# Mutational analysis of a minibinder against a Streptomyces SsgA family regulator

The target is an SsgA family regulator of sporulation and cell division from Streptomyces. Its site consists mainly of β-strands, flanked by a helix and several loops.

Target sequence: MSVPNELSTPLPAELHYDMSDPYAVRLSIGAPAARPVDWVFARSLLTEGLHRPTGTGDVLVIPRHRCHPGSVRIVLRSGAGVAQVDIAASAVAAFLRRTVSLVPPGAESLHVDLDRVLDELTDRQD

Starting binder sequence: SPEAEAFDFLYEAVEAAERIRAANGPPPDWPEFEYGEDPDDPGGIYRRVWAIVRVRRNPAARRRQ

The 65-residue binder pairs its long second strand with target strands on both sides and lays its first helix alongside. All structures and binding outcomes here are computed, and none comes from an experiment. Each candidate is built from and compared with the reference, the best design so far, which is initially the starting binder.

1. R21->L + I52->V leaves predicted binding about unchanged. In the binder helix, R21 hydrogen-bonds to target T9 and rests on P10, whereas leucine only grazes T9. On the long strand, valine preserves isoleucine's contact with target P10 and its backbone bond to D86. The arginine's hydrogen bond appears dispensable.

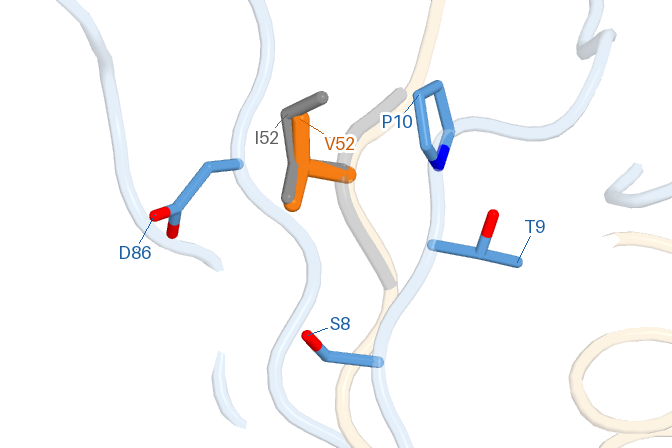
I52->V beside target P10 and D86, with the old side chain gray, the new one orange and target residues blue. Here and below, any dashes link polar atoms that lie close in one sampled model; the text goes by what most predictions agree on, which may be fewer bonds.

2. Y35->F + R47->L gives neither a predicted gain nor a loss. On the binder's first strand, removing the tyrosine hydroxyl trades a hydrogen bond to the backbone of target A94 for contact with F95. On the long strand, leucine keeps arginine's contacts and adds packing against target L15. The nonpolar additions may merely offset the lost bond.

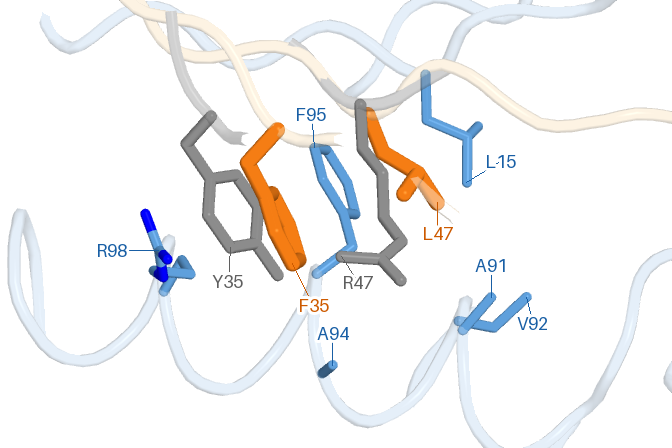
Y35->F + R47->L near target L15, A91, A94, F95 and R98.

3. With Y35->F + W50->E, the prediction stays level. Phenylalanine makes the same trade as before. On the long strand, tryptophan covers target P10, L11 and P12, while glutamate reaches only P10. A new hydrogen bond from binder E18 to target T9 may compensate for the smaller footprint.

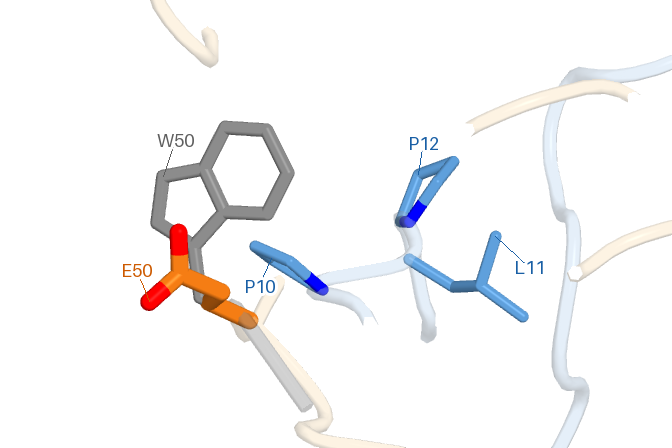
W50->E beside target P10, L11 and P12.

4. E18->D + Y46->K is predicted to be neutral. The shorter acid in the binder helix hydrogen-bonds to target T9 instead of packing against it. Lysine on the long strand retains tyrosine's contact with target H16 and reaches the oppositely charged E14, but binder R54 loses its salt bridge to target E6.

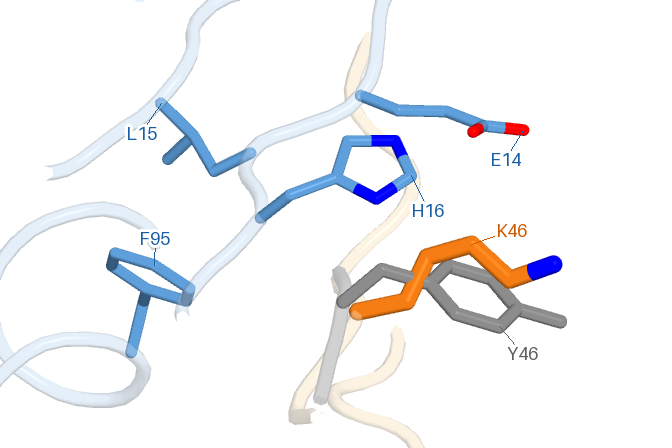
Y46->K near target E14 and H16.

5. A6->Y + W50->K makes no appreciable predicted difference. Despite its size, tyrosine in the binder helix only skims target V37, as alanine does. Lysine, like glutamate at this position, retains only target P10 and is accompanied by the bond from binder E18 to target T9. The tryptophan ring seems replaceable.

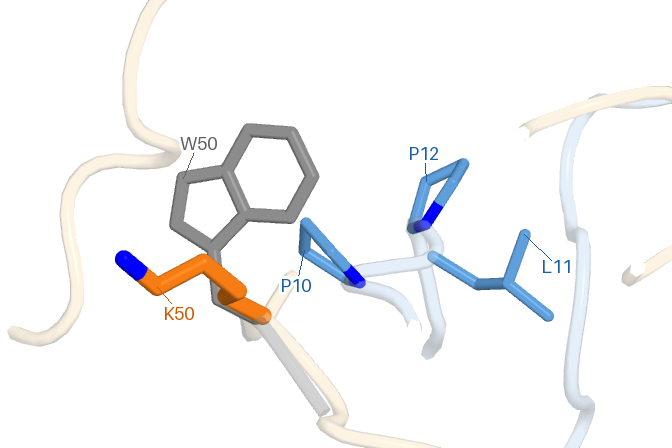
W50->K alongside target P10, L11 and P12.

6. For E18->L + R21->L, predicted binding holds steady. Both mutations lie in the binder helix. L18 adds target L7 to the existing T9 contact, while L21 gives up arginine's hold on target T9 and P10. Simply making this face more hydrophobic does not appear to help.

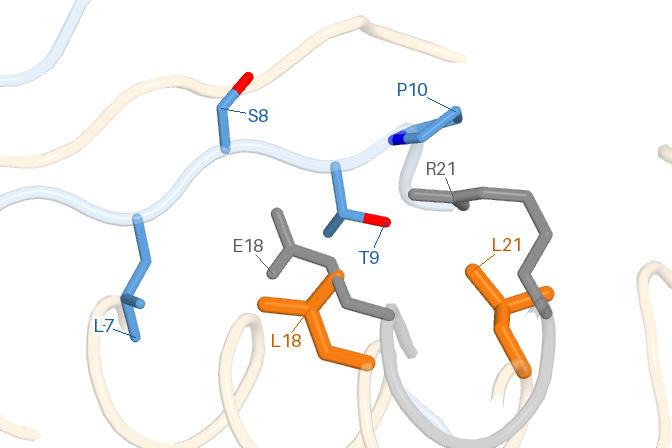
E18->L + R21->L near target L7, T9 and P10.

7. E3->D + R57->V roughly matches the reference in predicted binding. Shortening the acid at the start of the binder helix removes its contact with target S78. At the end of the long strand, arginine and valine both merely brush target A80 and G81, suggesting that neither side chain contributes much.

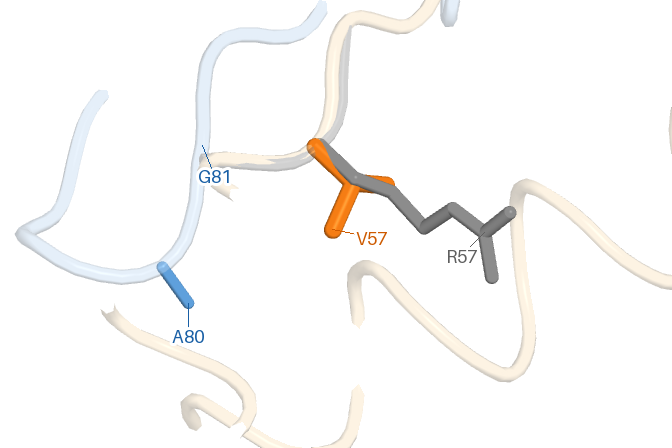
R57->V next to target A80 and G81.

8. Y35->I + R47->L produces a predicted gain and becomes the reference. Isoleucine loses tyrosine's hydrogen bond but lies against A94, F95 and R98 of the target helix, and leucine again adds packing with target L15. Binder E37 also gains a salt bridge to target R98. Candidate 2 differs only in having F35, so isoleucine makes the difference in this background, perhaps because a compact, branched side chain fits the helix better than a ring. Whether L47 is also needed is untested.

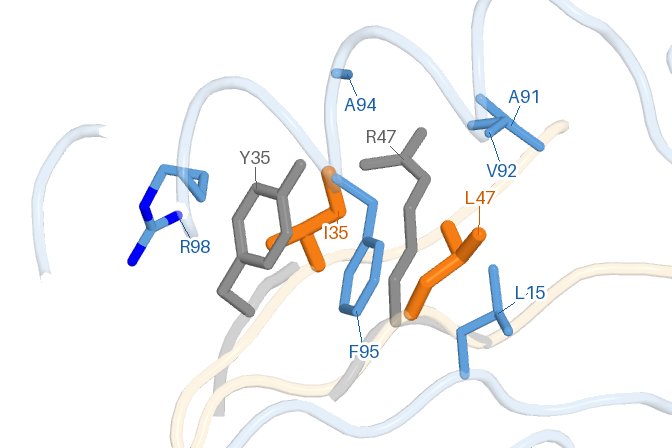
Y35->I + R47->L among target L15, A91, A94, F95 and R98.

9. I52->W + R56->A has little predicted effect. On the long strand, tryptophan extends isoleucine's packing from target P10 to S8 and T9, while alanine forfeits a salt bridge to target E6. Both keep their backbone pairing, so the side-chain effects may be small or may cancel.

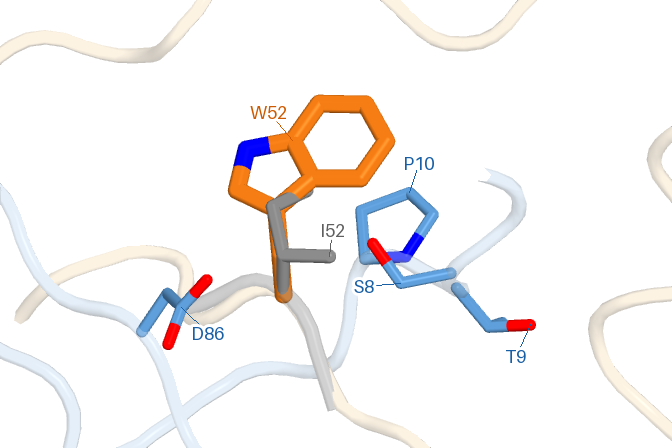
I52->W beside target S8, T9, P10 and D86.

10. A4->D + R21->Y brings a predicted gain, and both helix mutations pass into the reference. Where alanine scarcely reaches target A80, aspartate hydrogen-bonds to the loop backbone at G79 and A80, a role well suited to a short carboxylate. Tyrosine keeps arginine's packing against target P10 and adds a hydrogen bond to its backbone; aromatic rings also tend to sit well on proline. The pair may secure both ends of the helix, although their contributions cannot be separated.

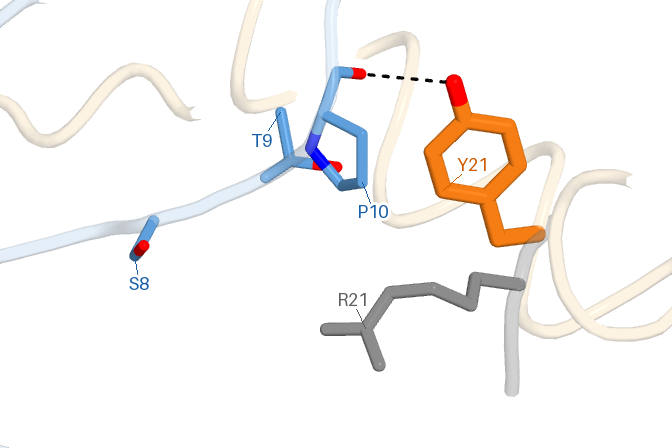
R21->Y near target S8, T9 and P10.

11. V14->S + F33->L results in a predicted loss and is set aside. Valine in the binder helix nestles against target L7, S8 and T9, whereas small, polar serine makes only glancing contact. In a binder loop, leucine retains phenylalanine's contact with target A91 but loses A94. Thinner nonpolar packing at either position could explain the result.

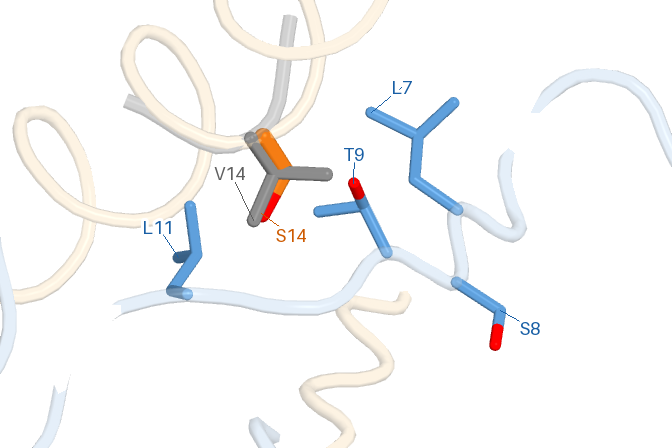
V14->S facing target L7, S8, T9 and L11.

12. F9->A + E37->T yields a predicted gain, making this the new reference. Phenylalanine in the binder helix only grazes target R35 and V37, while alanine settles against V37. Threonine in the loop gives up the salt bridge to target R98, and binder I45 regains a contact with target T99. Removing bulk may let the helix seat better, but the contacts do not fully explain the gain.

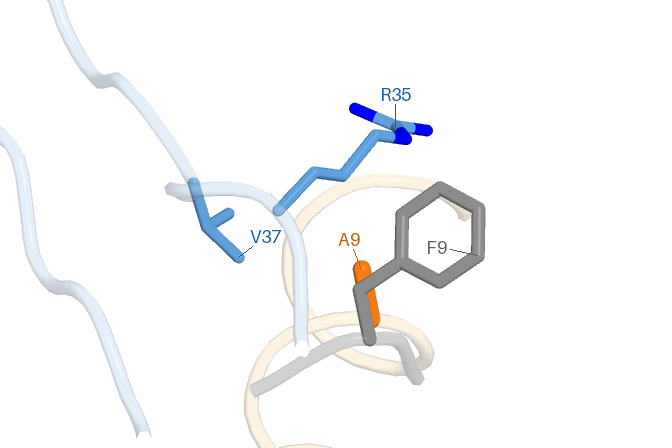
F9->A beside target R35 and V37.

13. After A51->I + I52->V, predicted binding is essentially the same. Isoleucine at position 51 of the long strand adds packing against target L11, A13, I29, V85 and I87. However, V52 no longer lies against target P10, and binder V53 loses target V85. Filling this hydrophobic space brings no net benefit in this pairing.

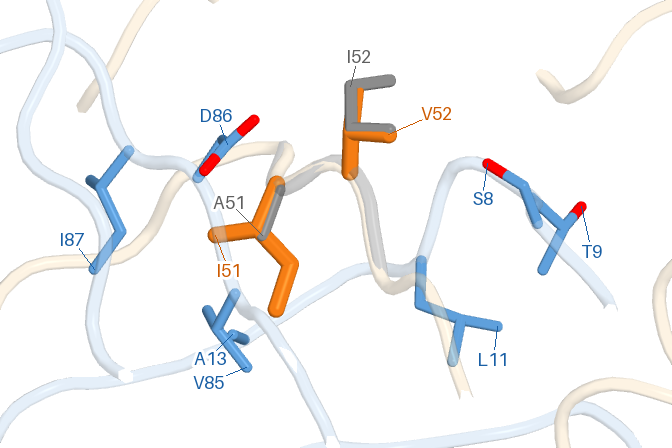
A51->I + I52->V among target L11, A13, V85, D86 and I87.

14. Y21->T + R57->K incurs a predicted loss, so the reference stands. Threonine loses both the packing and the hydrogen bond that tyrosine makes with target P10, while lysine preserves arginine's backbone bond to target N5. The shortened helix side chain is therefore the likelier cause, though binder A9 also loses contact with target V37.

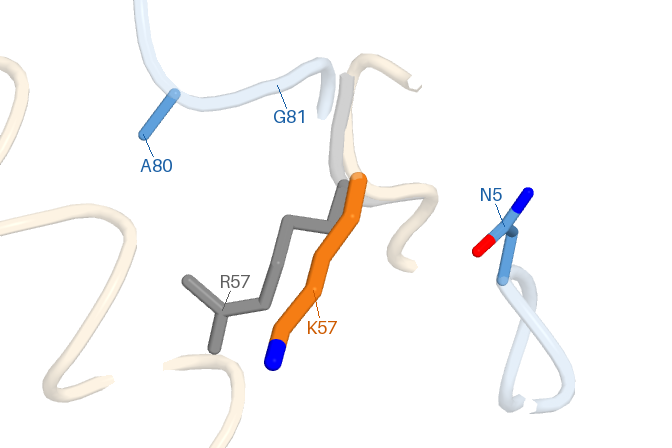
R57->K near target N5, A80 and G81.

15. F33->W + G44->N leaves the prediction flat. Tryptophan in the loop meets the same target residues as phenylalanine, A91 and A94. On the long strand, asparagine replaces a glycine that has little contact and hydrogen-bonds to target H16. That bond may only repay the cost of displacing water.

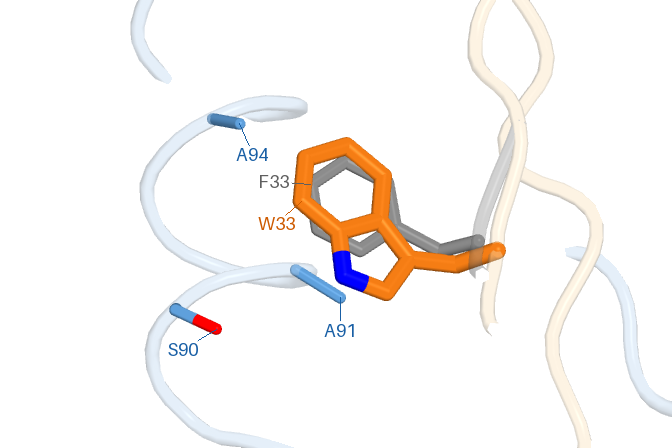
F33->W beside target S90, A91 and A94.

16. D4->H + A17->V leads to a large predicted loss and is not kept. Histidine still touches target A80 but loses aspartate's hydrogen bonds to the loop backbone. Further along the binder helix, valine presses against target T9 and L11, which alanine only brushes. Binder A6 and A9 also lose target W39 and V37, respectively. A lost anchor, added bulk or both may unseat the helix.

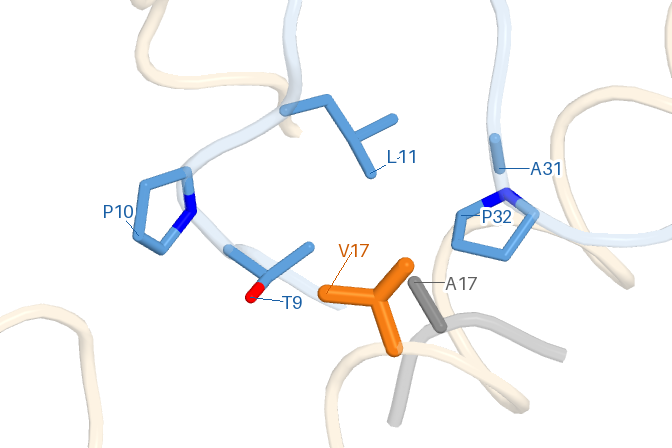
A17->V near target T9, L11, A31 and P32.

17. I45->D + I52->H comes out about even in predicted binding. On the long strand, aspartate exchanges isoleucine's packing against target F95 and T99 for a salt bridge to R98, which may compensate. Histidine loses the contact with target P10. Both backbone pairings survive, consistent with a strand that tolerates varied side chains.

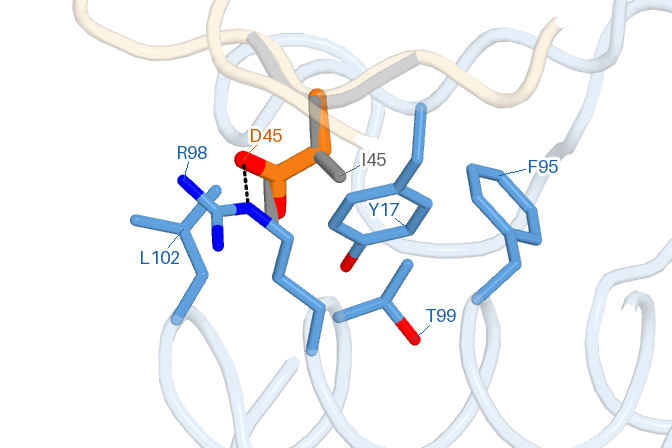
I45->D among target Y17, F95, R98, T99 and L102.

The best design overall is candidate 12, which carries A4->D + F9->A + R21->Y + Y35->I + E37->T + R47->L and shows a large predicted gain over the start.

Final binder sequence: SPEDEAFDALYEAVEAAERIYAANGPPPDWPEFEIGTDPDDPGGIYLRVWAIVRVRRNPAARRRQ

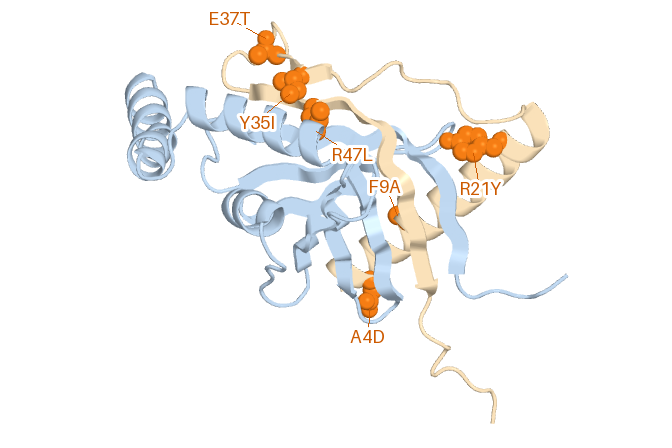
The final complex, with the target pale blue, the binder pale orange and side chains that differ from the start as orange spheres.

The predictions favor a binder whose long strand, around positions 45 to 57, pairs through its backbone with the target on both sides. Side chains at binder positions 45, 46, 50 and 52 tolerate the substitutions tried, and extra contacts along this strand do not reliably help. Against the target helix, the favored set is nonpolar: an aromatic residue at binder position 33 and isoleucine rather than a ring at 35, accompanied by leucine at 47.

On the binder helix, the predictions favor aspartate at 4 to bond with the backbone of target G79 and A80, tyrosine at 21 to engage target P10, valine at 14, and small alanines at 9 and 17. Because mutations come in pairs, these individual assignments remain inferences. The changes to avoid are those that accompany predicted losses: removing the hydrogen bonds of D4 or Y21, shrinking the nonpolar side chains at 14 and 33, and adding bulk at 17.